Sequential substitutions in an antibody Fv directed at an anti-sigma factor antagonist

Target, anti-sigma factor antagonist from Eubacteriales Family XIII. Incertae Sedis (possibly one domain of the full sequence): MSLKIQSKFNEELEKWDFVAAGEVDISTAPQLRELLNGAYQEKKADILIHMDDLTYIDSTGLGVIIGAFGRMQENKNKITLINPKENIKKLLSITSLDRILCSEI
Starting binder, an Fv given as its VH and VL chains: VH: EVQLVQSGAEVKKPGASVKVSCKASGYTFTKHSISWVRQAPGQRLEWMGYILPKNGKTKYNEKFTGRVTITRDTSASTAYMELSSLRSEDTAVYYCARKIDDTGAPLGDAFAYWGQGTLVTVSS VL: DIQMTQSPSSLSASVGDRVTITCRASQDIRNFLNWYQQKPGKAPKLLLYYADDLESGVPSRFSGSGSGTDYTLTISSLQPEDFATYFCQQSYRYPLTFGGGTKVEIK

Computed backbone of the complex, before any changes:
Amino acid sequence: MSLKIQSKFNEELEKWDFVAAGEVDISTAPQLRELLNGAYQEKKADILIHMDDLTYIDSTGLGVIIGAFGRMQENKNKITLINPKENIKKLLSITSLDRILCSEI
Amino acid sequence: EVQLVQSGAEVKKPGASVKVSCKASGYTFTKHSISWVRQAPGQRLEWMGYILPKNGKTKYNEKFTGRVTITRDTSASTAYMELSSLRSEDTAVYYCARKIDDTGAPLGDAFAYWGQGTLVTVSS
Amino acid sequence: DIQMTQSPSSLSASVGDRVTITCRASQDIRNFLNWYQQKPGKAPKLLLYYADDLESGVPSRFSGSGSGTDYTLTISSLQPEDFATYFCQQSYRYPLTFGGGTKVEIK
């Protein structure tokens, strides 16, 4: 299983950009957790996660995102998932997370 | 066609100001920032700043501390860069540039589209 | 500011040669590194972005590699139209900064 995450603060939007490619599962979820927490600790801002090339995410991975979102509520910051593939969209819909984590794109 | 067309060459004296225009076409002007980049003869490129045309927000390279002003006219799809208190070392070709399309590359400020350049010569 | 150092500053090569140009950043730029080609009197042309992603319309003989602070542009088989100056640029942090360039000349 492999996961590639790229992250940078987007000065124009004043938000964090994350690009996730590959798969998030129990073996790769800690990487996602560390990068999300590290970014937010460096600068309190909204986070955009671009999922165009993310092929798989399970309950462990979703838990990492929900956990980060929960910690960001203190500053009313949001996490928004951008361009999830159809399988991930269905998972977000079934879990009702699409209402919290998806935006108008 | 994305095109960035700049105003023509300028000759200025030290202490004057210059304002270079950059007319954009082939895309929705308000959806992409415009950067200004200059190149003195034989020297490396230097990023000067950008403008977000939608709201007019700017960011400047502090090297130009208070001398550069970037503006836009959304009705004309045109960005402007004004450099004041000109010195001989400001002699350069000035470019406007726009980033690569943001599909699949949201993290970089890679400049895929460039104006033709405007030579500004500062001499007494 | 992140300083970008290119080497060599110039090189001579023949058509068909493999050419390698290096770019070093003063700190980790996490692959936010772009490459440009510039011919005399012309604006730069984007070749690669994010270290190794090829811009549309750029020939596949151009490739990028590297990570952290050290990055490489490779031209696998130099063509007559490739004689130009090449610049790297980091897009990790503002101000955006460029390398000093590498001039590729006919041997």

The prefixes H: and L: denote the heavy and light chains of the binder, each numbered sequentially; residues without a prefix belong to the target. The site comprised the strand residues Ile5 to Phe9, Trp16, Asp17 and Val19, the loop residues Glu11 and Glu12, and the helix residues Gly38, Ala39 and Glu42. It therefore combined apolar surface with a basic side chain, Lys8, and several acidic ones. In the starting model, H:Leu107 in CDR-H3 packed against Gln6, Asp17 and Val19 and made a backbone hydrogen bond to Lys8, while H:Pro106 lay against Val19. In the light chain, L:Phe32 covered Ser7 and Lys8, L:Tyr50 covered Gln6, L:Tyr92 rested on Lys8, and L:Ser91 made a backbone hydrogen bond to Lys8. Structures and binding changes alike were computed by modelling and scoring interfaces; none was measured. Each variant was compared with the parent sequence, meaning the best design up to that point.

Variant H:G108S; predicted classification: affinity-enhancing. The substitution was carried forward into the parent sequence. Position 108 lies in CDR-H3, where both the original glycine and the new serine made only marginal contact with Lys8. The notable change was next door, where H:Asp109 gained a salt bridge with Lys8. This pairing of opposite charges may account for the predicted gain, since the serine itself added little.

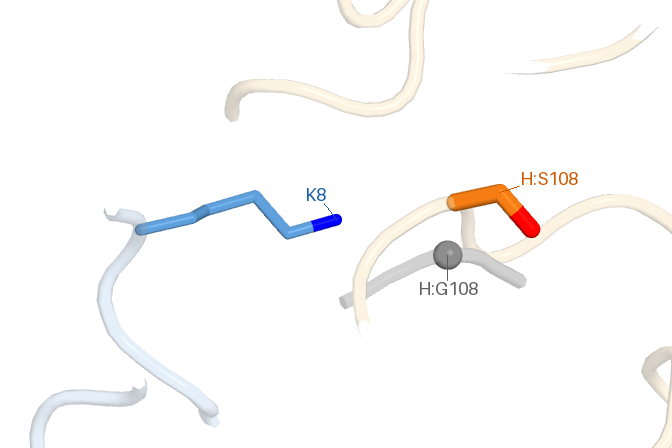
Close-up of H:G108S near target Lys8, with the old side chain in gray, the new one in orange and the target residue in blue. Only one of the repeated predictions is pictured each time, with dashes for its possible hydrogen bonds; the discussion ignores those that don't recur across predictions.

In comparison to the parent sequence, the binder carrying H:G104K and L:S91D showed a predicted gain in affinity for the target, and both substitutions were carried forward. H:Lys104, in CDR-H3, made no steady target contact, as was true of the glycine before it. L:Asp91, in CDR-L3, kept the backbone hydrogen bond to Lys8. Around them, L:Arg30 gained a salt bridge with Glu42, L:Tyr92 a hydrogen bond to Glu42, and L:Tyr94 a backbone hydrogen bond to Glu11, whereas H:Ser33, H:Tyr50 and H:Leu52 lost their contacts with Glu12. An acidic side chain near Lys8 is plausibly favourable, but the pair did not show which substitution mattered.

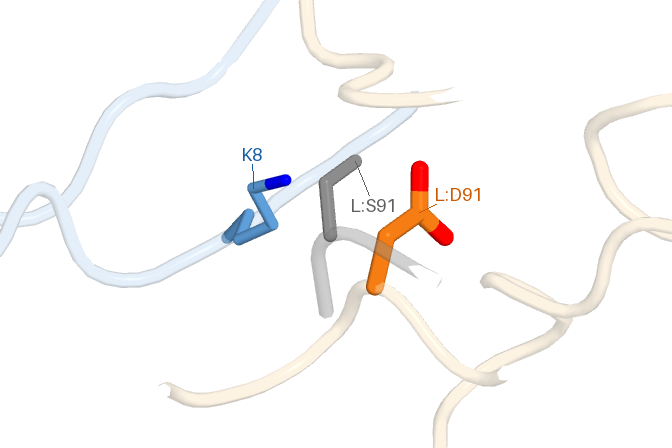
Close-up of L:S91D and target Lys8.

Under the variant combining H:L52I and L:Y92E, interaction with the target was predicted to be unaffected, and the parent sequence was retained. H:Ile52, in CDR-H2, packed against Glu12, which the leucine had scarcely reached. L:Glu92, in CDR-L3, gave up the tyrosine's packing on Lys8 and Glu42 and its hydrogen bond to Glu42. The modelled pose shifted: salt bridges from L:Arg30 and L:Arg93 to Glu42 were lost, and one from H:Lys57 to Glu14 appeared. New contacts may have offset the lost ones.

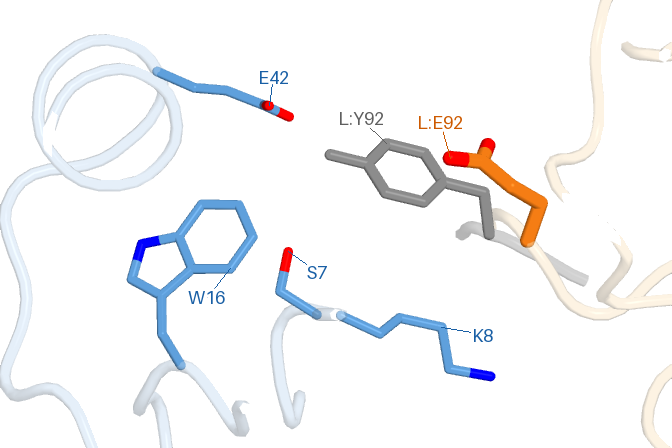
Close-up of L:Y92E, with target residues Ser7, Lys8, Trp16 and Glu42.

Binding by the H:L52I variant was predicted to resemble that of the parent sequence, which stayed in place. Here the CDR-H2 substitution stood alone, and both leucine and isoleucine made only slight contact with Glu12. The two side chains are similar in size and equally apolar, which probably explains the neutral prediction at a position contributing so little.

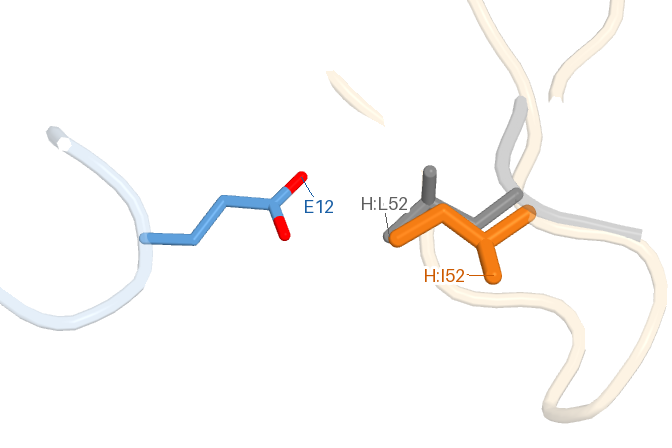
Close-up of H:L52I beside target Glu12.

The predicted effect of H:K59Q together with L:Y50M on binding, judged against the parent sequence, was a large reduction, and neither substitution was kept. H:Lys59, in CDR-H2, had formed a salt bridge with Glu11; the uncharged glutamine made only faint contact there. In CDR-L2, L:Met50 still packed on Gln6, as the tyrosine had. The backbone hydrogen bond from L:Tyr94 to Glu11 was also lost. Loss of the lysine's charge is a likely contributor, although the share of each substitution was not resolved.

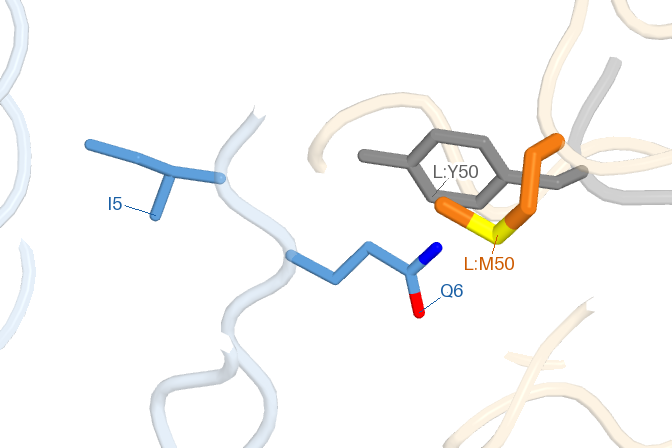
Close-up of L:Y50M, with target residues Ile5 and Gln6.

Variant H:L107V with L:Y92H; predicted classification: strongly affinity-reducing. The parent sequence was unchanged. The leucine in CDR-H3 had reached Gln6, Ser7, Lys8, Asp17 and Val19; the valine packed only on Gln6 and Asp17, though its backbone hydrogen bond to Lys8 persisted. L:His92 lost the tyrosine's contacts with Glu42 and most of those with Lys8. The pose shifted, and the salt bridge from L:Arg30 to Glu42 disappeared. Valine's shorter side chain would be expected to cover less apolar surface, but the pairing left its own effect uncertain.

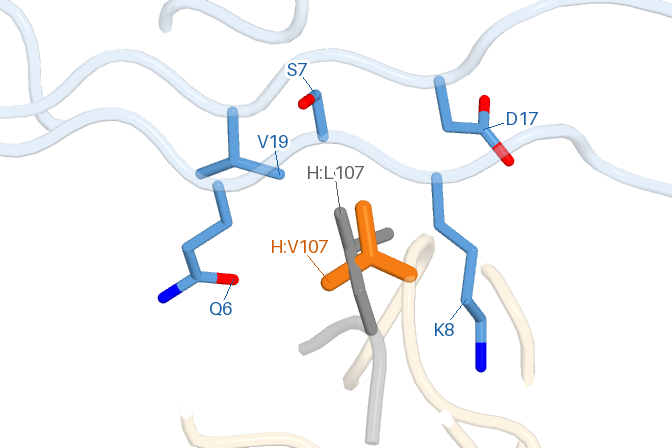
Close-up of H:L107V, with target residues Gln6, Ser7, Lys8, Asp17 and Val19.

In comparison to the parent sequence, the binder carrying L:Y92E alone showed no predicted change in affinity for the target, and the parent was retained. The glutamate again made only slight contact with Lys8, in place of the tyrosine's packing and its hydrogen bond to Glu42. In a shifted pose, H:Lys59 lost its salt bridge with Glu11, H:Pro106 its packing on Val19, and L:Arg30 its salt bridge with Glu42, while H:His32 and H:Ser33 gained hydrogen bonds to Glu12. A negative charge near Lys8 may have compensated in part for the missing aromatic ring.

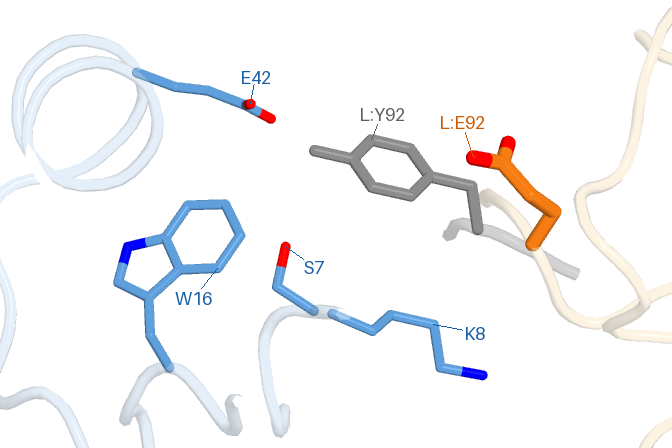
Close-up of the single substitution L:Y92E among target residues Ser7, Lys8, Trp16 and Glu42.

Under the variant combining L:R30L and L:Y94T, interaction with the target was predicted to be disfavoured, and the parent sequence stood. L:Arg30, in CDR-L1, had formed a salt bridge with Glu42 and a side-chain hydrogen bond to the backbone of Gly38; the leucine made no steady contact. L:Thr94, in CDR-L3, retained the packing and backbone hydrogen bond to Glu11 and added a further hydrogen bond. The lost arginine charge is therefore the likelier cause, though the two changes were not separated.

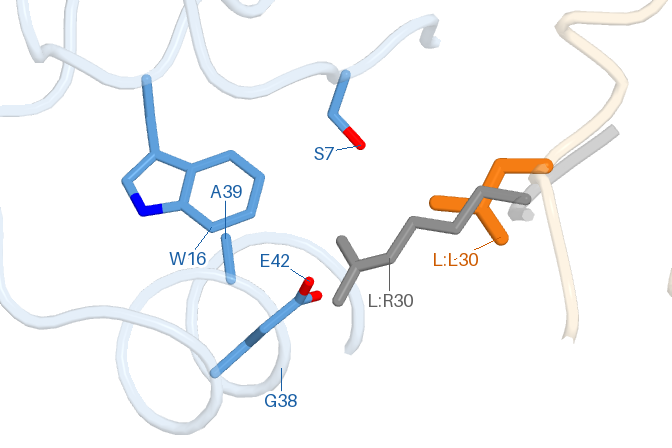
Close-up of L:R30L, with target residues Ser7, Trp16, Gly38, Ala39 and Glu42.

Binding by the variant carrying L:F32Q and L:Y92A was predicted to trail that of the parent sequence by a wide margin, and neither change was adopted. L:Phe32, in CDR-L1, had packed on Ser7 and Lys8, whereas the glutamine only grazed Gln6 and Ser7. L:Ala92 made no steady contact, so the tyrosine's interactions with Lys8 and Glu42 were gone. A new salt bridge from L:Asp53 to Lys4 did not make up the difference. Removal of two aromatic rings probably weakened the interface, in proportions that remained unknown.

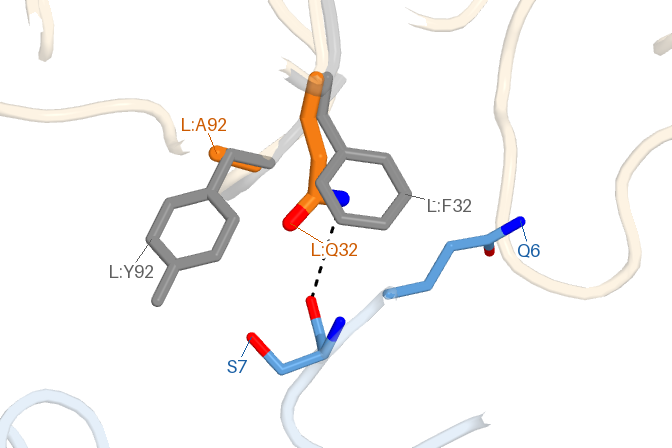
Close-up of L:F32Q and L:Y92A, with the old binder laid onto the new pose and target residues Gln6 and Ser7 shown.

The predicted effect of L:Y92H on binding, judged against the parent sequence, was a large reduction, so the tyrosine was kept. The histidine barely met Lys8 and lost both the packing and the hydrogen bond to Glu42. The pose shifted, with loss of the H:Lys59 to Glu11 and L:Arg30 to Glu42 salt bridges and of H:Pro106 packing on Val19. Many of these losses also accompanied L:Y92E, which was predicted neutral, so the contacts do not fully explain the size of the drop; histidine does, however, lack glutamate's negative charge near Lys8.

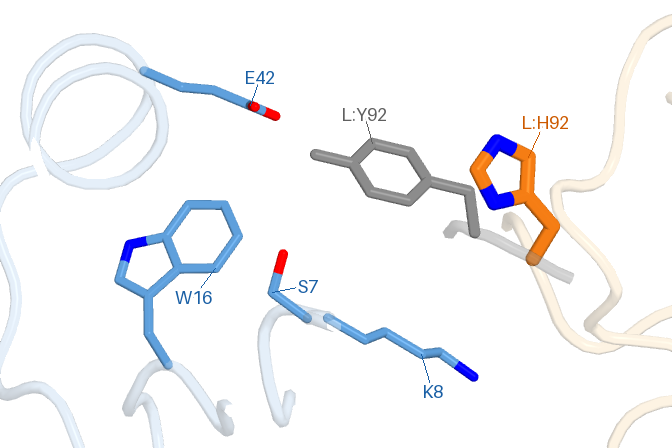
Close-up of L:Y92H, with target residues Ser7, Lys8, Trp16 and Glu42.

Variant L:Y92S; predicted classification: affinity-reducing. The parent sequence was retained. The serine had only slight contact with Lys8 and none of the tyrosine's interactions with Glu42. L:Tyr94 also lost its packing on Glu11 and its backbone hydrogen bond to that residue. L:Asp91 gained a salt bridge with Lys8, and L:Arg30 a hydrogen bond to the backbone of Ser7, but these did not restore the prediction. The small serine side chain probably left too much of the tyrosine's surface unreplaced.

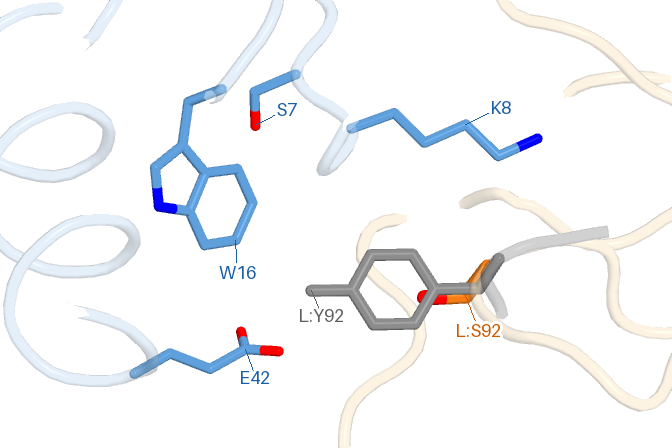
Close-up of L:Y92S, with target residues Ser7, Lys8, Trp16 and Glu42.

In comparison to the parent sequence, the binder carrying L:R93I showed a predicted loss of affinity for the target, and the arginine was retained. In CDR-L3, L:Arg93 had formed a salt bridge with Glu42; the isoleucine touched Glu11 only lightly. The backbone hydrogen bond from L:Tyr94 to Glu11 was lost as well. An uncharged, apolar side chain cannot replace an ionic pairing with glutamate, which plausibly explains the result.

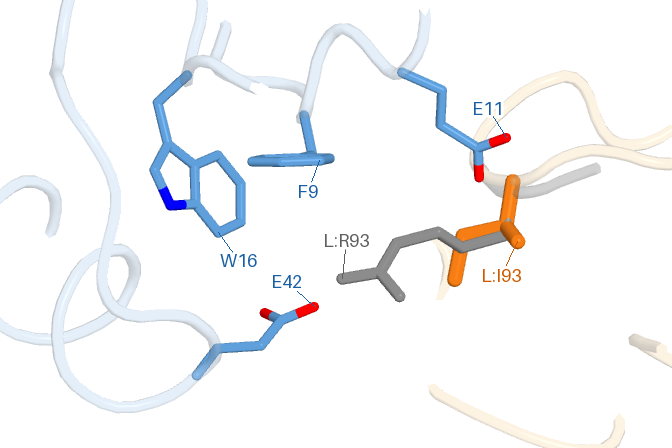
Close-up of L:R93I, with target residues Phe9, Glu11, Trp16 and Glu42.

Under the variant combining L:D91L and L:Y94D, interaction with the target was predicted to be strongly disfavoured, and the parent sequence remained. L:Leu91 kept the backbone hydrogen bond to Lys8 but not the aspartate's charge. L:Asp94 still packed on Glu11 and kept its backbone hydrogen bond, yet now placed a like charge close to that glutamate. H:Leu107 also lost its backbone hydrogen bond to Lys8. Electrostatic repulsion at Glu11 is a probable contributor, but the two substitutions were not tested apart.

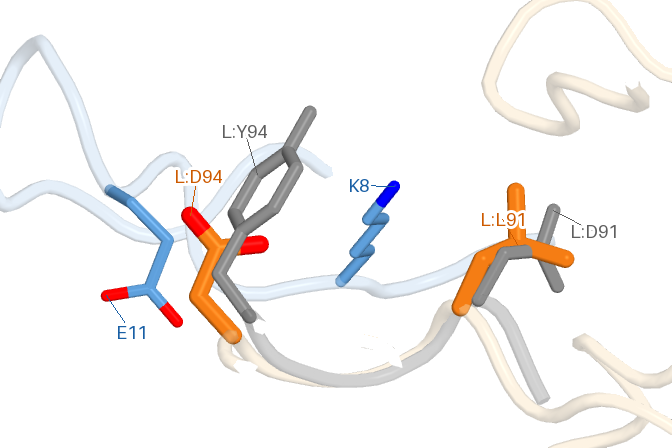
Close-up of L:Y94D and L:D91L, with target residues Lys8 and Glu11.

Binding by the L:D91S variant was predicted to trail that of the parent sequence, and the aspartate was kept. The serine preserved the backbone hydrogen bond to Lys8, but L:Arg30 and L:Tyr92 lost their polar contacts with Glu42, and L:Tyr94 its hydrogen bond to Glu11. Contacts from H:Ser33, H:Tyr50 and H:Leu52 to Glu12 returned. This single reversal supported a favourable role for L:Asp91 itself, perhaps through its negative charge near Lys8.

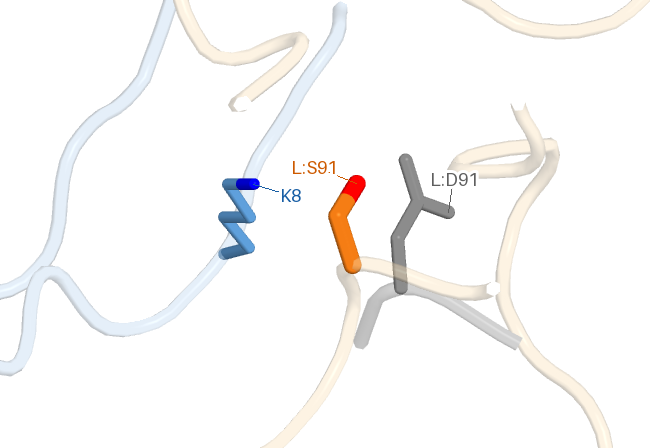
Close-up of L:D91S and target Lys8.

The predicted effect of L:F32M on binding, judged against the parent sequence, was a reduction, and the phenylalanine was retained. The methionine made only light contact with Gln6, Ser7 and Lys8, in place of the ring's packing on Ser7 and Lys8. New packing by L:Arg30 on Ala39 and by L:Tyr92 on Trp16 did not compensate. Methionine is apolar but lacks an aromatic ring, which may be what this position requires.

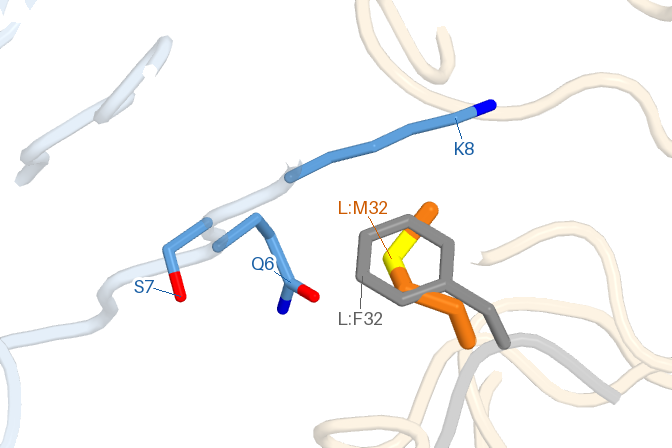
Close-up of L:F32M, with target residues Gln6, Ser7 and Lys8.

The best design overall was the parent sequence carrying H:G108S, H:G104K and L:S91D. It was predicted to bind far better than the starting binder, with moderate confidence in its modelled interface.

Final binder, VH and VL: VH: EVQLVQSGAEVKKPGASVKVSCKASGYTFTKHSISWVRQAPGQRLEWMGYILPKNGKTKYNEKFTGRVTITRDTSASTAYMELSSLRSEDTAVYYCARKIDDTKAPLSDAFAYWGQGTLVTVSS VL: DIQMTQSPSSLSASVGDRVTITCRASQDIRNFLNWYQQKPGKAPKLLLYYADDLESGVPSRFSGSGSGTDYTLTISSLQPEDFATYFCQQDYRYPLTFGGGTKVEIK

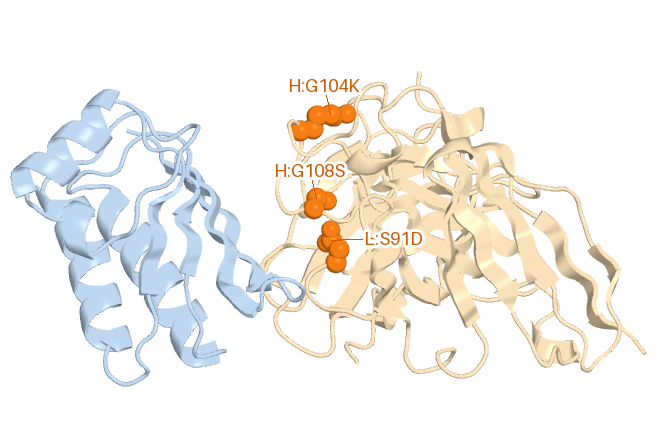
The whole final complex, with the target in pale blue, the binder in pale orange and the side chains that differ from the start as orange spheres.

Taken together, the predictions favour a binder that matches this target's charges around an apolar and aromatic core. Near Lys8, they favour acid: L:Asp91 was preferred to serine when tested alone, and H:Asp109 formed a salt bridge once H:Ser108 was present. Toward Glu42, they favour a basic residue at L:93, where isoleucine alone was unfavourable, and probably at L:30, where arginine was replaced only alongside a second change. H:Lys59 probably serves Glu11 in the same way, with the same reservation. Phenylalanine is favoured at L:32 over methionine, and apparently over glutamine. At L:92, tyrosine is favoured over histidine and serine, with glutamate a predicted equal. H:Leu107 covers much of the strand surface, but the penalty for shortening it was never isolated. H:52 tolerates either leucine or isoleucine. An acidic residue at L:94, facing Glu11, is best avoided, although that warning rests on a paired substitution. The separate contribution of H:Lys104 likewise remains unknown.